# Designing a minibinder against a Virgisporangium P-domain protein

The starting design is an 89-residue minibinder that pairs its strands with those of a proprotein convertase P-domain-containing protein from Virgisporangium.

Target sequence: ASKVTNAASGSPNKLVFTGNIKPTGTPAGTTVYIINPTVLPIADRATVESPITVANAAGNGSRTAQVKVSARHTDRGDLAVFLIAPDGTQYTLKTATSGDDVANLNAAYTVDLSGEVRAGTWKLRVQDQFAGDTGTLDTWNLTI

Starting binder: DNLLSDEYSFRIEGDVPEEKLQEVADKIIKKLEKLKENYGIEFRAPNGEFYRFPGSSTKSAEDFLNEMKNILEEISKEFGVKFTFTFSQ

Backbone model:
């Protein structure tokens, strides 16, 4: 059987769609949305960082940029979550909360990134700040 | 690119294993087709085929962005695929 030819990218391992829509109403400018589905273990009392690289995007981030995080953990309260900008600036998305023993973190955070040049490598930093539990960072995404 | 100039453009890029590319592309095509009722949508798929669904513009650009984020998150979870979605006027 023939392989699918990807005319837009010239690579069989890269999927590309290009298109147009005609909506009502508008936000201005360009939005970039990137998903990182790489699962990373979070060892007890450990810090992990997961990258998203924003390429080919001029200008600064949005005042209403969004970060969505999915992590498995026995106690989500053990986790602190930060977004690290390409220039190293740290944005606190979630602090650890003693007594929050709800399993798993599935949250969306709005963050003002208008002070940041958006091109470059952003990192989600997740820290387990209390002893006794482990988990995984399952996926996260950035809308900027 | 021979796409018609329009008010908003989008681009989807994915790192997809060669053996899964057609399956992932077909799922995206099916999801995009379901949006035709609200956005008047046209796009070029990875194999170069062009799709055009003229429709009524009944939802906002923000609605489209949110729907695309949900679609791509679902497919990313199913296939373990990194996606980049760019959406601009």
């Amino acid at each position: 059987a023939s392989k699918v030819t990807n005319a837009a990218s010239g690579s069989p391992n890269k999927l590309v769609f290009t298109g147009n829509i005609k909506p009502t109403g508008t936000p201005a400018g360009t939005t970039v949305y990137i998903i990182n589905p790489t699962v990373l273990p979070i060892a007890d009392r450990a810090t992990v960082e997961s990258p998203i690289t924003v390429a080919n995007a001029a200008g600064n981030g949005s005042r209403t940029a969004q970060v969505k995080v999915s992590a498995r953990h026995t106690d989500r309260g053990d986790l602190a979550v930060f977004l690290i900008a390409p220039d190293g600036t740290q944005y606190t998305l979630k602090t650890a909360t003693s007594g929050d023993d709800v399993a798993n973190l599935n949250a969306a955070y709005t963050v003002d990134l208008s002070g940041e040049v958006r091109a470059g490598t952003w990192k989600l930093r997740v820290q387990d700040q209390f002893a006794g539990d482990t988990g995984t960072l399952d996926t996260w995404n950035l809308t900027i | 690119d021979n796409l018609l100039s329009d008010e908003y453009s989008f681009r989807i890029e994915g790192d997809v294993p060669e053996e899964k590319l057609q399956e992932v592309a077909d799922k995206i095509i099916k999801k995009l087709e379901k949006l035709k009722e609200n956005y008047g949508i046209e796009f070029r798929a990875p194999n170069g085929e062009f799709y055009r669904f003229p429709g009524s513009s009944t939802k906002s650009a923000e609605d489209f962005l949110n729907e695309m984020k949900n679609i791509l998150e679902e497919i990313s979870k199913e296939f373990g695929v990194k996606f980049t979605f760019t959406f601009s006027q």

Binder strands 1 and 2 form backbone hydrogen bonds along the target's L15 to K22 stretch, while strand 4 pairs with target T31, Y33 and I35. Helix 1 covers target L15 and F17, and helix 2 runs past target P23, Y33 and I35. All structures and effects here come from computational prediction, so real binding may differ.

Each candidate carries substitutions in the binder and is compared with the incumbent, the best design so far.

## Helix 2 and the surrounding contacts

S76->E gives a predicted loss. The helix 2 serine rests against target I35, whereas glutamate finds no stable partner. The binder shifts, and its Y8 and A61 lose contacts with the target's T24 to P27 loop. A longer side chain may fit poorly here.

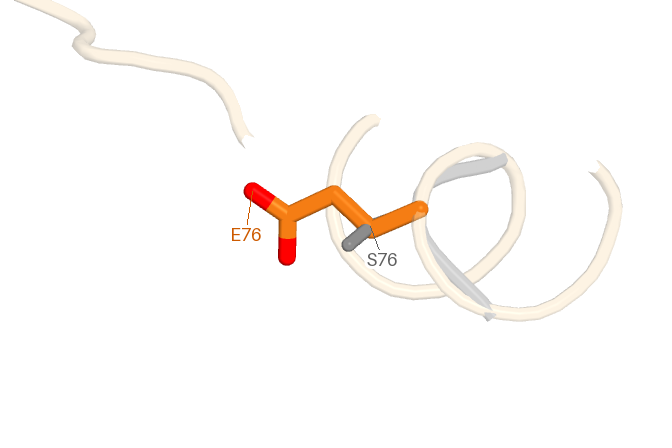
S76->E with the old binder overlaid on the new pose and no target residue near enough to draw; close-ups show old side chains in gray, new ones in orange and target residues in blue. Dashes in these pictures mark polar contacts in a single prediction; the text goes by what most predictions agree on, which may be fewer bonds.

With F87->Y, predicted affinity increases. Both strand 4 residues lie against target I21 and share backbone hydrogen bonding with target T31, so the contacts do not explain the benefit of the added hydroxyl. This candidate becomes the incumbent.

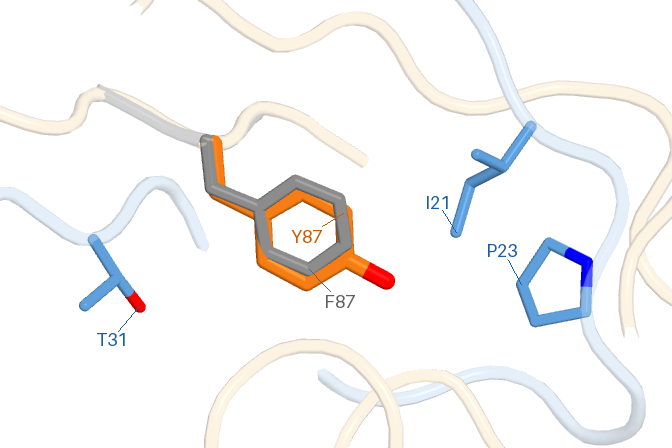
F87->Y beside target I21, P23 and T31.

D6->L/A25->V is predicted to bind much worse. In the incumbent, loop residue D6 grazes target I21 and K22, and A25 in helix 1 meets target F17. The candidate cannot be placed reliably. Lost charge or crowding by valine could be responsible.

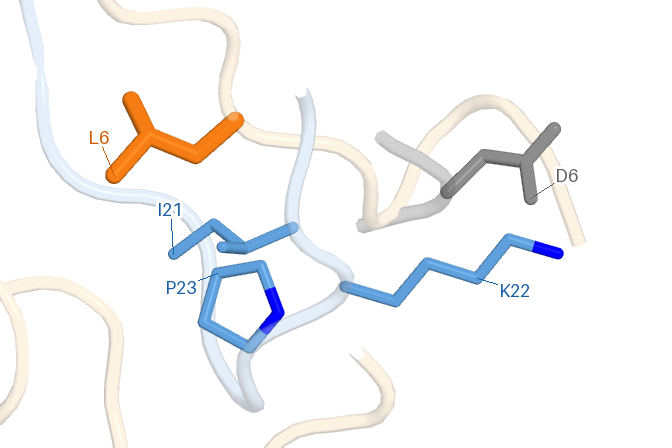
D6->L overlaid on the earlier design's pose, with target I21, K22 and P23.

For K69->I, the predicted effect is negative. The helix 2 lysine lies on target Y33 and hydrogen-bonds to target T143. Isoleucine stays against Y33 but forms no hydrogen bonds, and binder E73 moves from target K68 to I35. Nonpolar contact with Y33 alone seems insufficient.

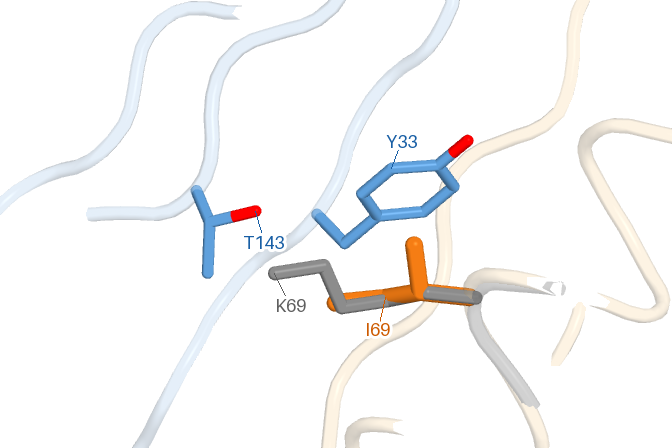
K69->I with target Y33 and T143.

## The loops and paired strands

E7->H/V16->S/I29->Y/S88->T brings a large predicted loss. Binder position 7 leaves target N20, position 16 loses its hold on target N13 and L15, position 29 leaves target F17, and position 88 only brushes target T30. The binder moves, breaking the backbone pairing of its Y8 with target I21. No single substitution can be blamed.

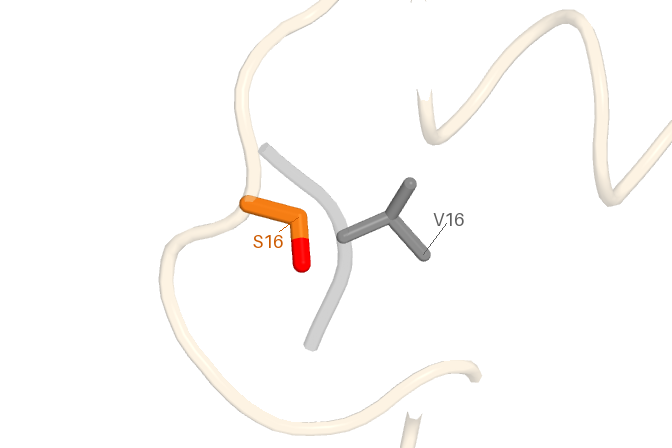
V16->S with the old binder overlaid on the new pose and no target residue in range.

Predicted affinity decreases sharply with I12->F/F83->M. Binder I12 in strand 1 and F83 in strand 4 provide both backbone pairing and nonpolar contact, with target F17 and I35 respectively. The candidate has no dependable binding mode, suggesting that shape matters at one or both sites, since both remain hydrophobic.

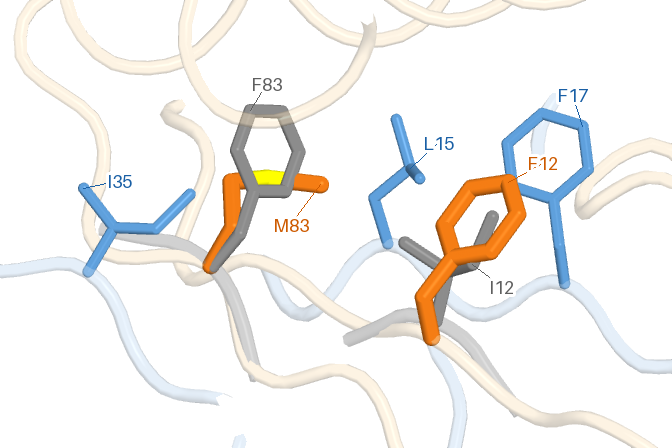
I12->F/F83->M with target L15, F17 and I35.

S76->I is predicted to bind far worse. Isoleucine might seem a natural partner for target I35, which the serine touches, yet no convincing complex emerges. Charged and nonpolar replacements both do worse, pointing to limited room.

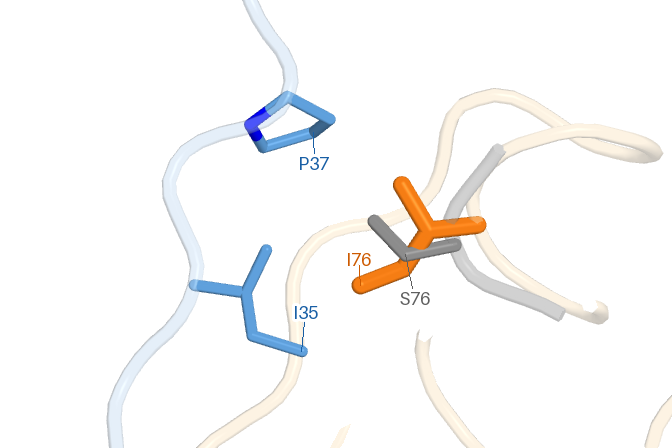
S76->I near target I35 and P37.

The predicted effect of E18->L/S60->Y is strongly negative. E18 in helix 1 contacts target P12 and hydrogen-bonds to target N13, while loop residue S60 hydrogen-bonds to target T24. The candidate's placement is uncertain. Both bonds involve backbone, so side-chain fit may be the problem.

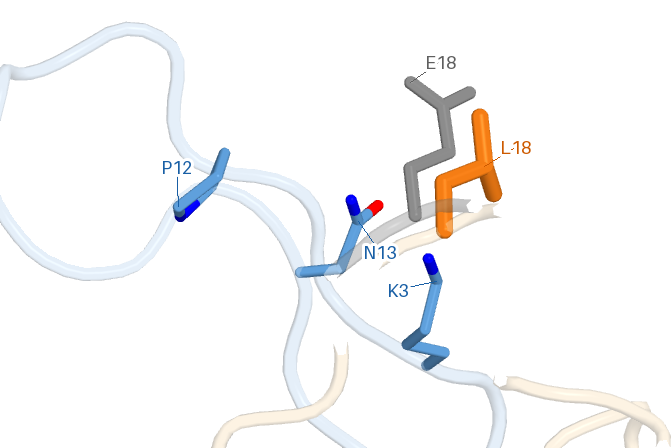
E18->L with target K3, P12 and N13.

V16->H produces a large predicted loss. The loop valine sits against target L15 and pairs with the backbone of target N13; histidine keeps neither contact. Binder L4 and D6 find new contacts around target N20, but binder Y8 releases target I21 and P23. A compact hydrophobic residue probably helps secure the end of strand 1, consistent with the earlier serine variant.

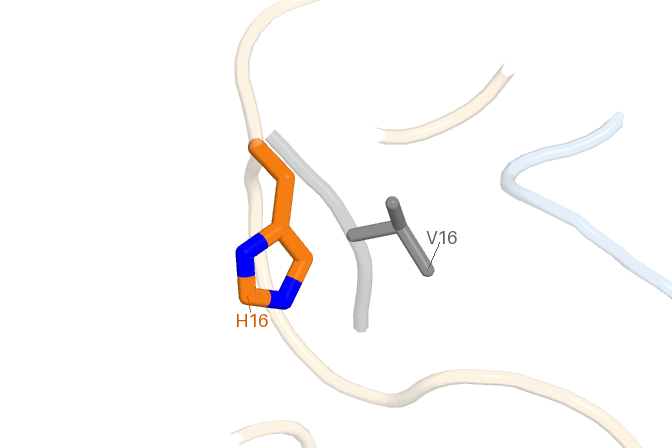
V16->H with the old binder overlaid on the new pose and no target residue close enough to show.

S57->D/K69->Y leaves predicted affinity about the same. In its loop, position 57 trades a hydrogen bond to the target K22 backbone and contact with target P23 for a salt bridge with K22. Y69 lies against target Y33 and T143 without the lysine's hydrogen bonds. Gains and losses may cancel, and the incumbent stays.

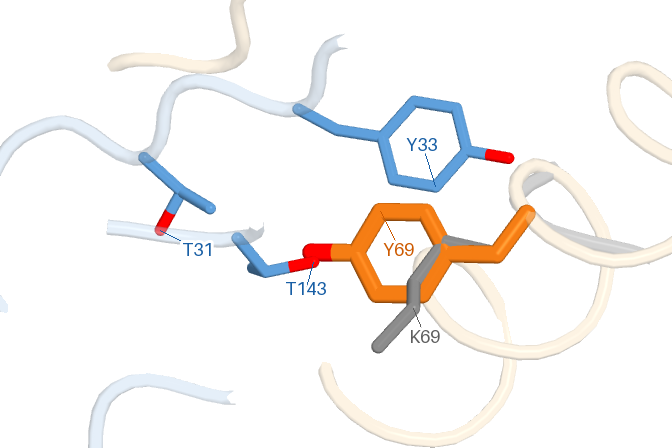
K69->Y with target T31, Y33 and T143.

F10->Y/F43->H is predicted to bind worse. Y10 keeps the strand 1 contacts with target G19 to I21 and adds T18, while H43 in strand 2 still touches target F17. However, binder G40 and E42 lose hydrogen bonds to target K22 and N20. Added polarity at either ring may unsettle the strand pairing.

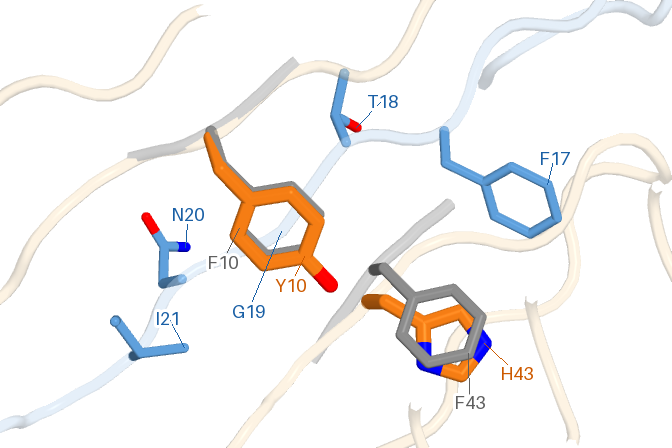
F10->Y/F43->H along target F17, T18, G19, N20 and I21.

With E18->R/S60->L, predicted affinity falls steeply. Binder E18 and S60, which meet target P12, N13 and T24, are again replaced, and again no reliable complex results. Both candidates enlarge position 60 and remove the negative charge at 18, so either cause remains possible.

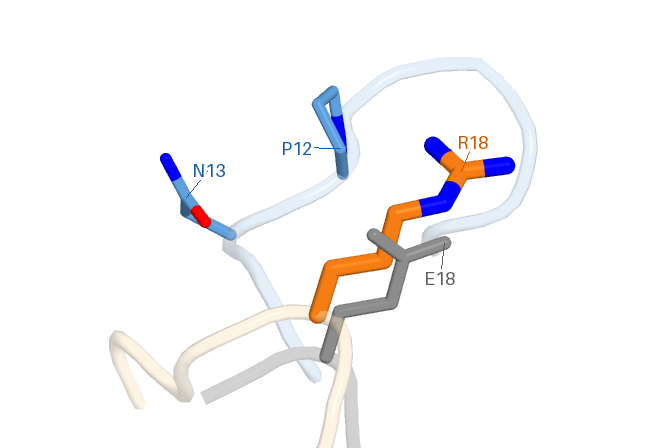
E18->R near target P12 and N13.

## The chain ends and hydrophobic surfaces

E7->G/E42->D yields a predicted gain. Glycine gives up the loop's contact with target N20 and only skims target I21 and K22. The shorter D42 in strand 2 keeps its hydrogen bonding to target N20 and adds a bond to that residue's backbone. Binder L4 now reaches N20, and binder D6 forms a salt bridge with target K22. A more flexible loop may allow this, though the substitutions' effects cannot be separated. Both are carried forward.

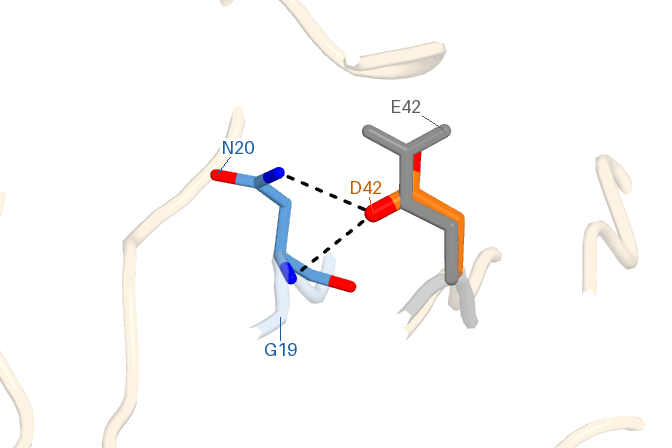
E42->D with target G19 and N20.

Predicted affinity increases with L3->F/L4->F/G80->K/Q89->N. Binder L3 has no lasting contact, but F3 covers target T18, G19 and N20, and F4 extends its position's reach from target N20 to K22. Loop residue K80 only grazes target P37 and V39. At the C-terminus, N89 turns a glancing contact into packing against target P27 and G29, with a hydrogen bond to the P27 backbone. Better anchoring of the chain ends plausibly explains the group's result, and this candidate becomes the incumbent.

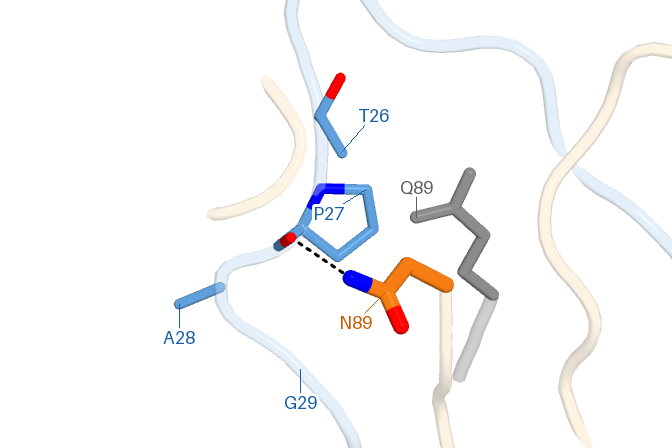
Q89->N beside target T26, P27, A28 and G29.

D6->E/D15->N/L72->E/Y87->I causes a large predicted loss. E6 touches target K22 without the salt bridge, N15 remains peripheral, and E72 loses the leucine's faint contact with target Y33 and I35. I87 abandons target I21, P27 and T31, and the binder shifts. Losing the strand 4 aromatic is a plausible but unisolated cause.

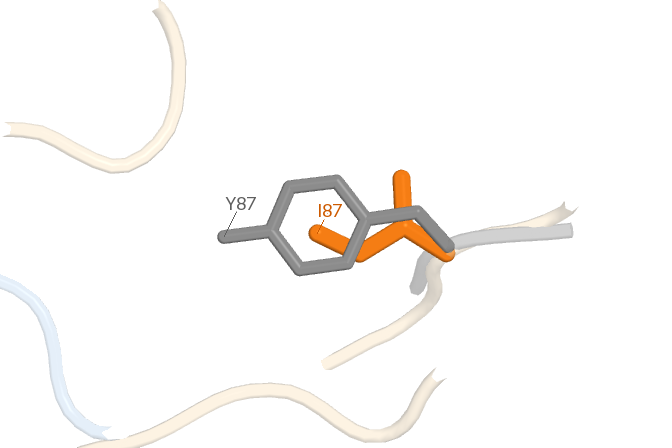
Y87->I with the old binder overlaid on the new pose and no target residue within drawing range.

I28->F is predicted to bind much worse. The helix 1 isoleucine spans target L15 and F17, whereas phenylalanine touches only F17. Binder F3 also loses target G19 and N20, and binder Y8 its hydrogen bond to target T26. The ring is probably too bulky for this site.

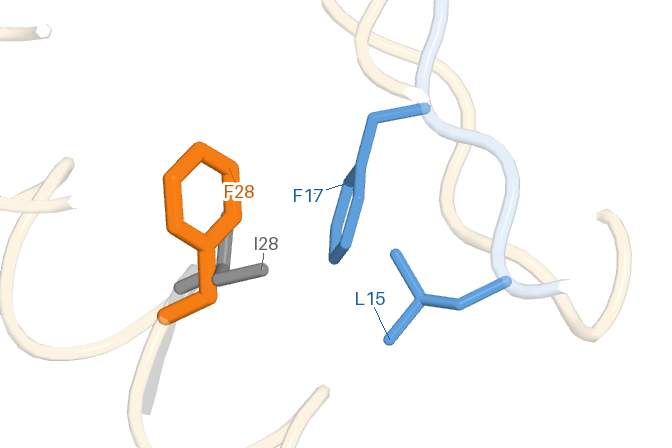
I28->F with target L15 and F17.

## The assembled interface

The best design overall carries L3->F/L4->F/E7->G/E42->D/G80->K/F87->Y/Q89->N. It is predicted to bind far better than the starting design, with a confidently modelled interface.

Final binder: DNFFSDGYSFRIEGDVPEEKLQEVADKIIKKLEKLKENYGIDFRAPNGEFYRFPGSSTKSAEDFLNEMKNILEEISKEFKVKFTFTYSN

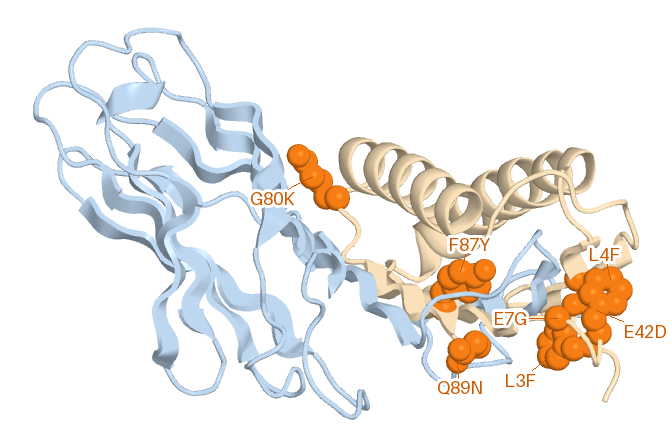
The final complex, with the target in pale blue, the binder in pale orange and side chains that differ from the start as orange spheres.

The predictions favor intact strand pairing through binder positions 8 to 16, 40 to 44 and 83 to 87. Target L15 and F17 suit aliphatic partners at binder positions 12, 16 and 28, while target I21 sits among aromatics, including binder F10 and Y87. Helix 2 does well with a small serine at 76 and a lysine at 69 that can both pack and hydrogen-bond. At the edges, the predictions favor G7 with D42, and F3, F4 and N89 as part of a group, with D6 retained opposite target K22.

They argue against larger side chains at binder positions 28 and 76, histidine at 16 and isoleucine at 69. Replacing binder E18 with S60, I12 with F83, or F10 with F43 is also disfavored for the pairs tried, though either member could be responsible.